Client: The target is the LexA repressor from Enterobacteriaceae: MEYSVEDARQMFNGRKQEQIRIINVRGDSMSGTIEPGDLLFVDISVQHFDGDGIYAFIYDDTSHVKRLQKMKDKLLVISDNPTYRPWEPIEKEEMNKIFVFGKVIGSMPQTYRKHG

The starting nanobody is: EVQLVESGGGVVQPGGSLRLSCAASGFTAEVILSYWYRQAAGIERELIAVINVRGRINYVDSVKGRFTISRDNSENTMYLQMNSLRAEDTGLYYCAKFVLASIGGEKYEITVVKVWGQGTLVTVSS

The two are predicted to dock like this:
Amino acid sequence: MEYSVEDARQMFNGRKQEQIRIINVRGDSMSGTIEPGDLLFVDISVQHFDGDGIYAFIYDDTSHVKRLQKMKDKLLVISDNPTYRPWEPIEKEEMNKIFVFGKVIGSMPQTYRKHG
Amino acid sequence: EVQLVESGGGVVQPGGSLRLSCAASGFTAEVILSYWYRQAAGIERELIAVINVRGRINYVDSVKGRFTISRDNSENTMYLQMNSLRAEDTGLYYCAKFVLASIGGEKYEITVVKVWGQGTLVTVSS
């Protein structure tokens, strides 16, 4: 799949292209927001939680794409697909078990979907 | 294909030191996270150290202060310096990495893959 330079600029929101990787979504835990088969644009220069949003990370020896949200001294890990149960929050003492390797800055279905 | 090869294992007396190496070779893939694991006889493999691309390091409590993970960015090599070795450190030591790898014939799409080495044996005995 190819896209234009103008599309890339809009998707990257001013970030450097070498910071961005395109990851194909395989699971459905974020359905409603990101569907299986969507392309994720991931800023891999983001190596830690830097505000609520959707992240790519390693936890307990597996890779994940989930919504992370800070709540006081804990980090909520949210699947946007409501059929998935929320994780136990990651407590401050357990933050060393999560390894963020990128922040999802956008997504694109392999088949174009217009939402407006 | 990325291959990981550990080296540096051997027999050492208690209180001694060893330095393990993990060399990556083959088709280049972007490394996300690098690990050292160990496995003693009859026990499941356990994580002992991890380092990310920015150099953030975590150790399991039993090795903190004794083991140091490091890497040589120019050589695609990761190290584990093991000091003050104890009998309970005996086991097979593995390196592992999460990498970004190309999906089949799709040249711009990538996925996250975990790659393991074959292990190097460390024996701590008098």
């Amino acid at each position: 799949m190819e896209y234009s330079v103008e599309d890339a600029r809009q998707m990257f929101n001013g970030r450097k292209q070498e910071q961005i990787r395109i990851i194909n979504v395989r699971g459905d835990s974020m359905s409603g927001t990101i569907e299986p088969g969507d392309l994720l644009f991931v800023d891999i220069s983001v190596q830690h939680f830097d505000g609520d949003g959707i992240y790519a990370f390693i936890y307990d020896d597996t890779s994940h794409v989930k919504r992370l949200q800070k709540m006081k001294d804990k980090l909520l890990v949210i699947s946007d697909n409501p059929t998935y149960r929320p994780w136990e929050p990651i407590e401050k003492e357990e933050m060393n078990k999560i390894f963020v390797f990128g922040k999802v800055i956008g997504s694109m279905p392999q088949t174009y979907r217009k939402h407006g | 294909e990325v291959q990981l090869v550990e080296s540096g294992g051997g027999v050492v007396q208690p209180g001694g030191s060893l330095r393990l190496s993990c060399a990556a070779s083959g088709f280049t893939a972007e490394v996300i996270l690098s690990y050292w694991y160990r496995q003693a006889a009859g026990i499941e493999r356990e994580l002992i150290a991890v380092i990310n691309v920015r150099g953030r390091i975590n150790y399991v409590d039993s090795v903190k202060g004794r083991f140091t993970i490091s890497r040589d960015n120019s050589e695609n090599t990761m190290y584990l310096q093991m000091n003050s070795l104890r009998a309970e450190d005996t086991g097979l030591y593995y390196c592992a990495k999460f990498v970004l790898a190309s999906i089949g014939g799709e040249k711009y799409e990538i996925t996250v893959v975990k790659v393991w080495g074959q292990g190097t044996l460390v024996t701590v005995s008098s």

Consultant: All structures and outcomes here are computed predictions, and none is measured.

Client: The first step is Y108R, in the binder's CDR3. What happens?

Consultant: Predicted binding is essentially unchanged. The tyrosine rests against target L39, while the arginine only grazes target I22, which suggests the L39 contact is dispensable. The starting design remains the template, the best so far on which each edit is made.

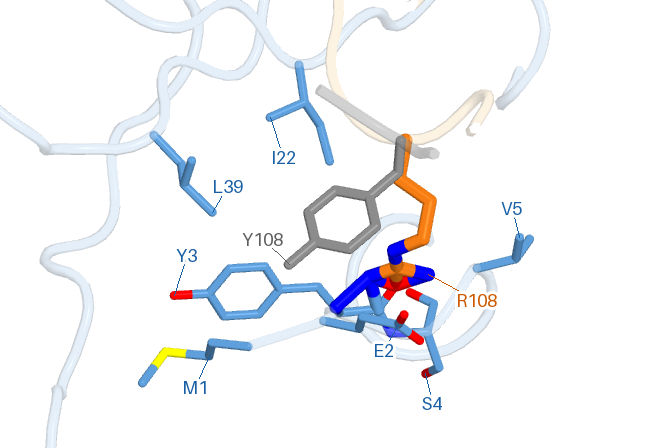
Y108R near target I22 and L39, with the old side chain gray, the new one orange and target residues blue. These views use one predicted model apiece and draw its polar contacts as dashes; some don't hold up in repeat predictions, and the text doesn't count them.

Client: What about F98P, also in CDR3?

Consultant: That edit is expected to reduce affinity greatly. The phenylalanine lies against target I58 and D61, but the proline variant cannot be placed reliably. Proline removes the aromatic ring and restricts the backbone, and either could be responsible.

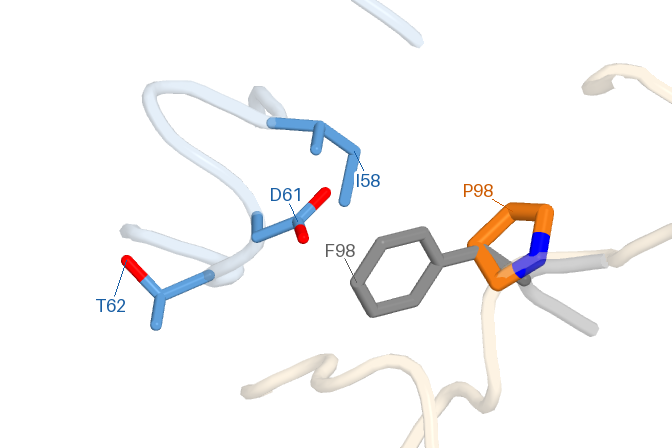
F98P laid onto the earlier design's pose, beside target I58, D61 and T62.

Client: And F98K?

Consultant: It is inferior to the template by the score. Lysine could in principle pair with the acidic target D61, but no dependable binding arrangement emerges. A flexible, charged chain seems a poor substitute for a ring against target I58.

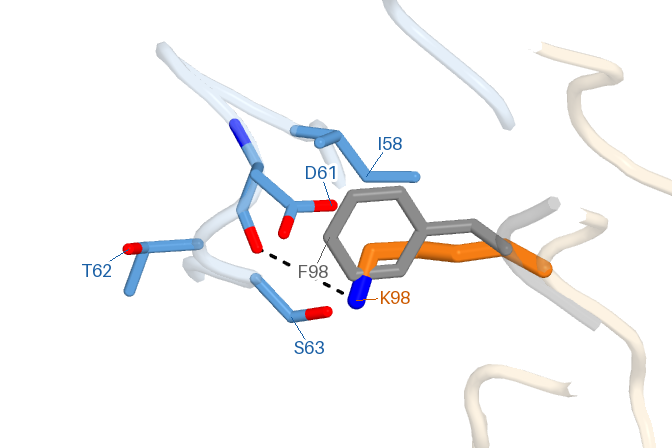
F98K with target I58, D61, T62 and S63.

Client: How does Y108H fare?

Consultant: It leaves predicted binding about where it was. The contact with target L39 gives way to a hydrogen bond between the binder's backbone and that of target I22, a bond that needs no particular side chain.

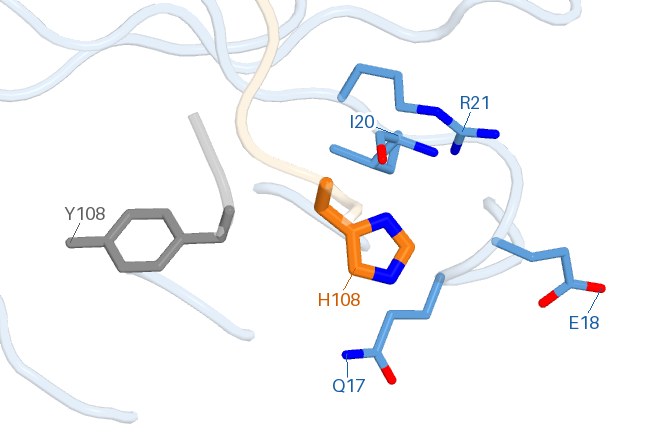
Y108H near target Q17, E18, I20 and R21, with the old binder laid onto the new pose.

Client: And Y108L at the same position?

Consultant: The variant is level with the template by the score. Leucine nestles against target I22 and makes the same backbone bond. Binder L100 also reaches target I44, and binder E109 hydrogen-bonds to target N24. These added contacts bring no clear advantage, so tyrosine stays.

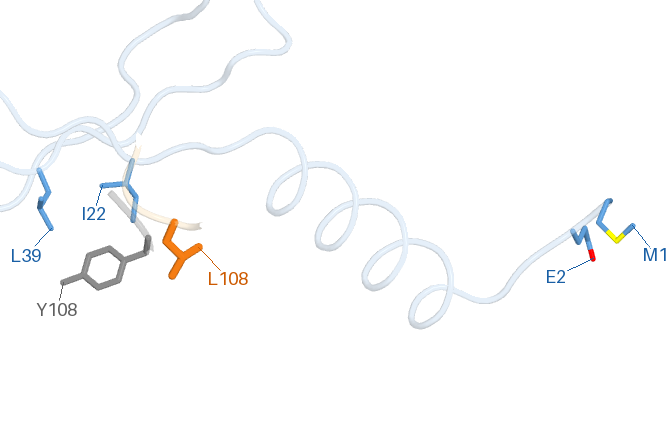
Y108L with target I22 and L39.

Client: What does V50Y do in CDR2?

Consultant: Expected affinity hardly moves. Tyrosine keeps valine's contact with target F99 and adds a hydrogen bond to the backbone of target N96. CDR3 gains contacts too, but binder R54 and R56 lose their bonds to the target backbone at S45 and I98, and R56 leaves F99. The gains and losses may cancel.

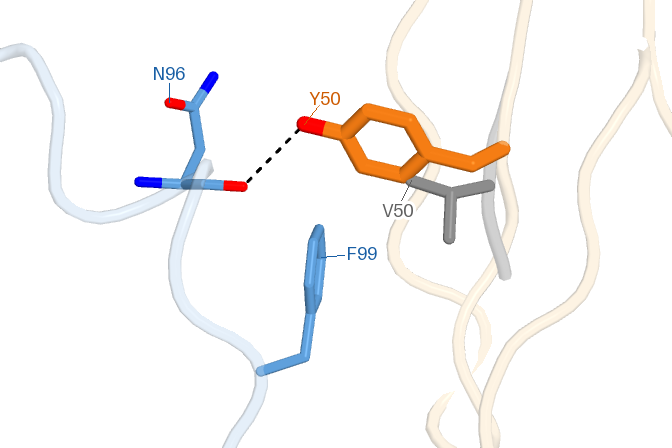
V50Y beside target N96 and F99.

Client: Back in CDR3, what about F98L?

Consultant: Predicted binding is reduced. Phenylalanine covers target I58 and D61, whereas the leucine variant's placement is too uncertain to assign contacts. Hydrophobic character alone is apparently insufficient here.

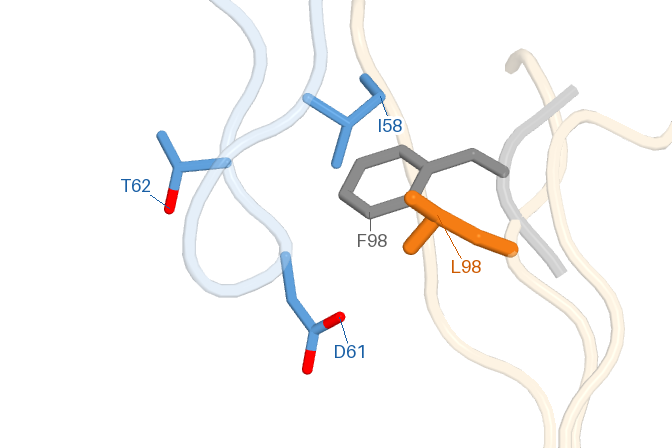
F98L with target I58, D61 and T62.

Client: What comes of I103Y, further along that loop?

Consultant: The modelled interface is about as good as before. Isoleucine only brushes target R26, and tyrosine finds no lasting partner, so this position probably contributes little. The starting design is still the template.

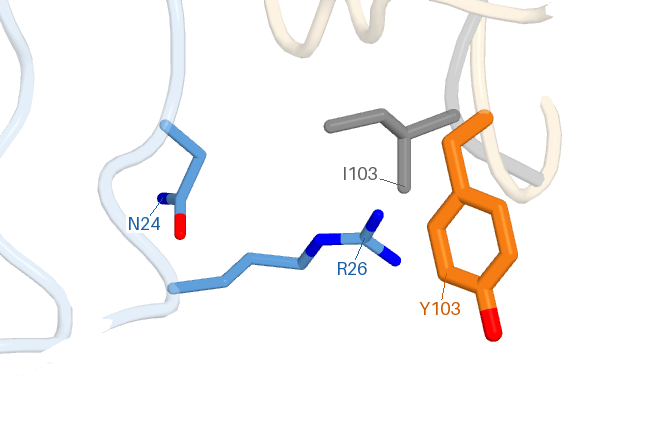
I103Y near target N24 and R26.

Client: And F98H?

Consultant: Predicted binding is improved, and this becomes the template. Histidine meets target I58 and D61 just as phenylalanine does, so the contacts alone do not explain the gain. Given proline, lysine and leucine, I infer that the site favors a flat aromatic ring, and that a polar one better suits the neighboring aspartate.

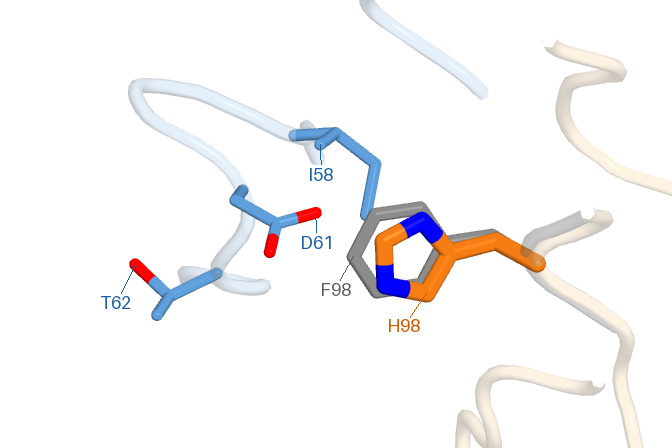
F98H with target I58, D61 and T62.

Client: The next step is L33Y, in CDR1. How does it compare?

Consultant: The modelled interface deteriorates. Leucine touches target I58 and F99. Tyrosine keeps F99 but trades I58 for target V100, to whose backbone it also hydrogen-bonds. Elsewhere, binder I110 gains contact with target R21 and I23, but binder R56 loses its hold on target I98 and F99, and binder H98 no longer leans on target D61. The larger ring may unsettle the surrounding contacts by more than its new bond repays, and leucine is retained.

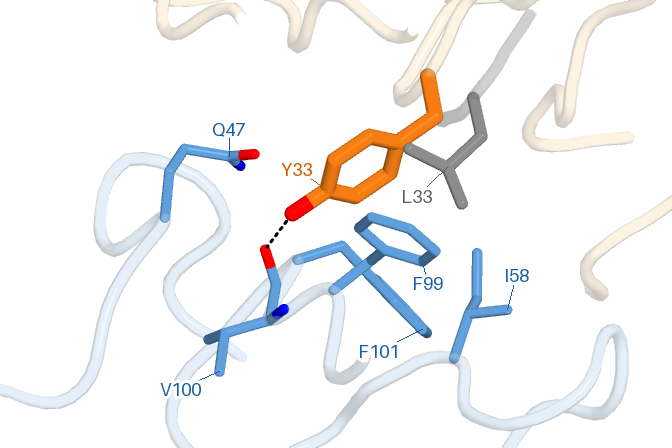
L33Y among target Q47, I58, F99, V100 and F101.

Client: What about I32L, next door?

Consultant: By the score, it is inferior to the template. Isoleucine sits against target F101, and leucine keeps that contact while also reaching target I58, so the contacts do not account for the decline. The two residues differ only in where they branch, and perhaps isoleucine's shape fits this part of CDR1 better.

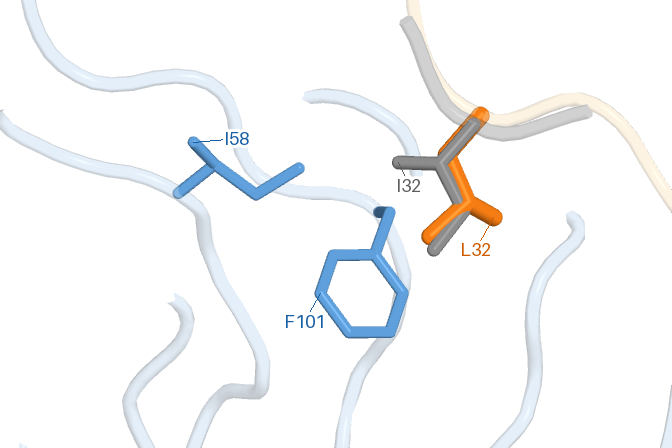
I32L beside target I58 and F101.

Client: And V50S, in CDR2?

Consultant: This edit is expected to reduce affinity, so valine stays. Valine presses against the ring of target F99, which the small, polar serine scarcely reaches. Binder V53, N58 and K114 also lose their close packing with target Q47, N96 and D61, respectively. Since tyrosine is tolerated here, the position seems to need enough nonpolar surface to cover F99.

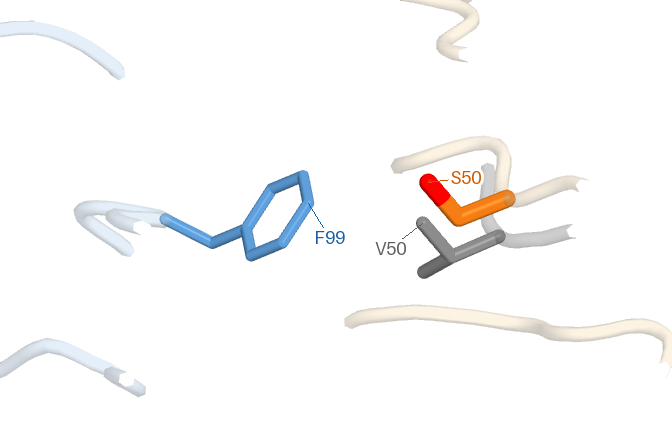
V50S beside target F99.

Client: What does E109H do in CDR3?

Consultant: The modelled interface improves, and the edit joins F98H in the template. In the F98H design, the glutamate has no persistent contact with the target. Histidine lies against target I22 and hydrogen-bonds to target N24. Binder L100 also gains contact with target I44 and F101, and binder Y108 with target R21. A ring that can both pack and hydrogen-bond plausibly suits a strand offering a nonpolar and a polar side chain side by side.

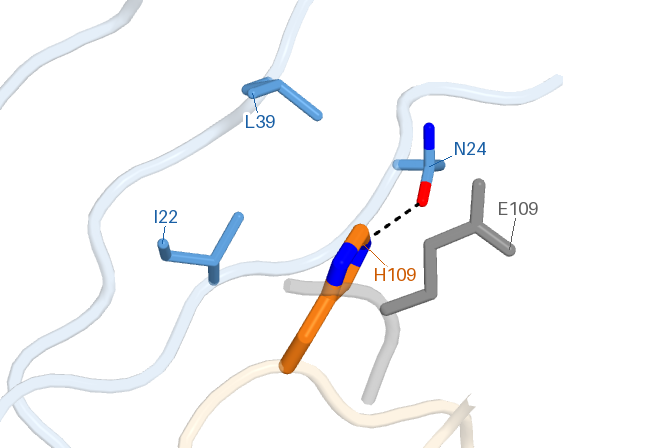
E109H with target I22, N24 and L39, the old binder laid onto the new pose.

Client: How about the adjacent I110V?

Consultant: It is superior by the score and is carried forward with F98H and E109H. Valine, like isoleucine, rests on target R21 and I23 and forms a backbone-to-backbone hydrogen bond with target I22. Binder N58 loses a bond to the backbone of target N96, and binder L100 leaves target F101, so the contacts offer no explanation for the gain. One possibility is that the shorter side chain, still branched in the way strands favor, settles more easily against the target strand.

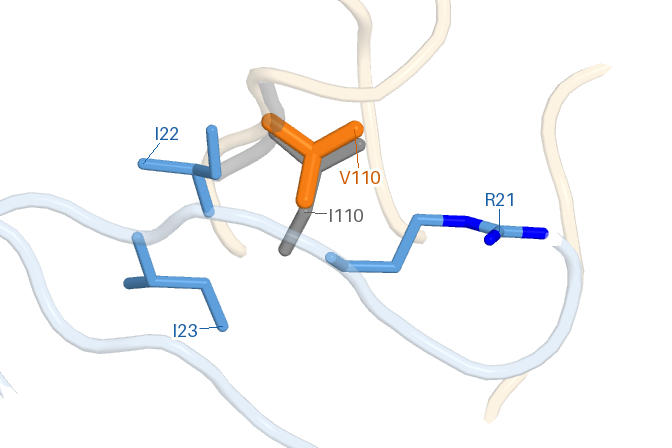
I110V with target R21, I22 and I23.

Client: What happens with E106N, also in CDR3?

Consultant: Predicted binding is practically unchanged. Glutamate has no stable partner on the target, and asparagine only skims target M1. The negative charge appears to matter little here, and the template keeps its glutamate.

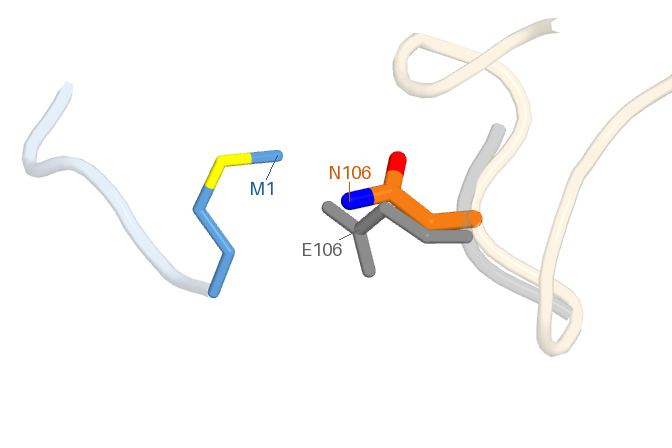
E106N near target M1.

Client: And G105P, just before it?

Consultant: The variant roughly ties with the template by the score, so glycine stays. Neither residue engages the target consistently, although binder Y108 shifts from target R21 to I22. This part of the loop seems to accept a stiffer backbone without profiting from it.

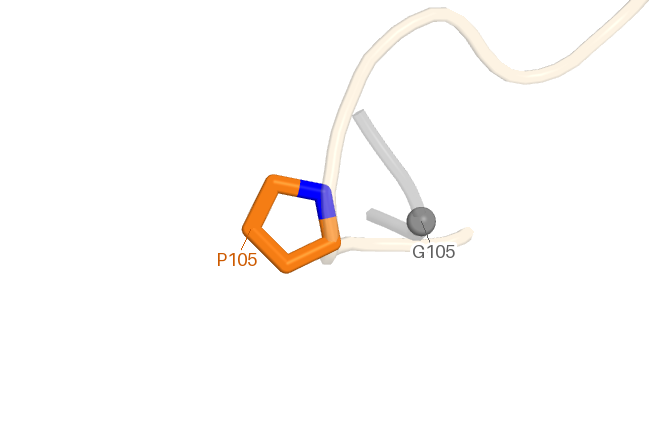
G105P, with no target residue close enough to be drawn.

Client: Which design is best overall?

Consultant: It is F98H+E109H+I110V, which is far superior to the start by the score and has a confidently predicted interface. Its sequence is: EVQLVESGGGVVQPGGSLRLSCAASGFTAEVILSYWYRQAAGIERELIAVINVRGRINYVDSVKGRFTISRDNSENTMYLQMNSLRAEDTGLYYCAKHVLASIGGEKYHVTVVKVWGQGTLVTVSS

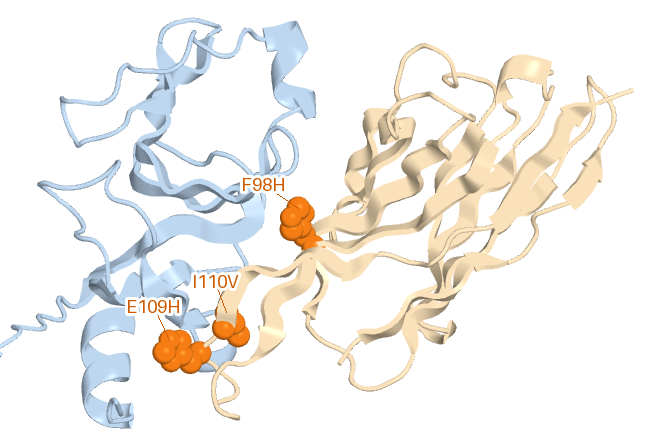
The whole final complex, with the target pale blue, the binder pale orange and the side chains of F98H+E109H+I110V as orange spheres.

Client: So what does this target want from a binder?

Consultant: The predictions favor a CDR3 that follows the target strand from R21 to N24 and bonds to the backbone of I22, with histidine at binder position 109 and the compact valine at 110. At binder position 98 they favor an aromatic ring against target I58 and D61, histidine ahead of phenylalanine.

The nonpolar patch of target I58, F99 and F101 is well served by binder I32, L33 and V50. Around it, binder E30 and K114 form salt bridges with target R21 and D61, respectively, binder Y37 hydrogen-bonds to D61, and binder R54 and R56 bond to the target backbone, though no edit tests those residues.

The predictions argue against proline, lysine or leucine at binder position 98, leucine at 32, tyrosine at 33 and serine at 50. Positions 103, 105, 106 and 108 tolerate the edits tried but gain nothing clear from them.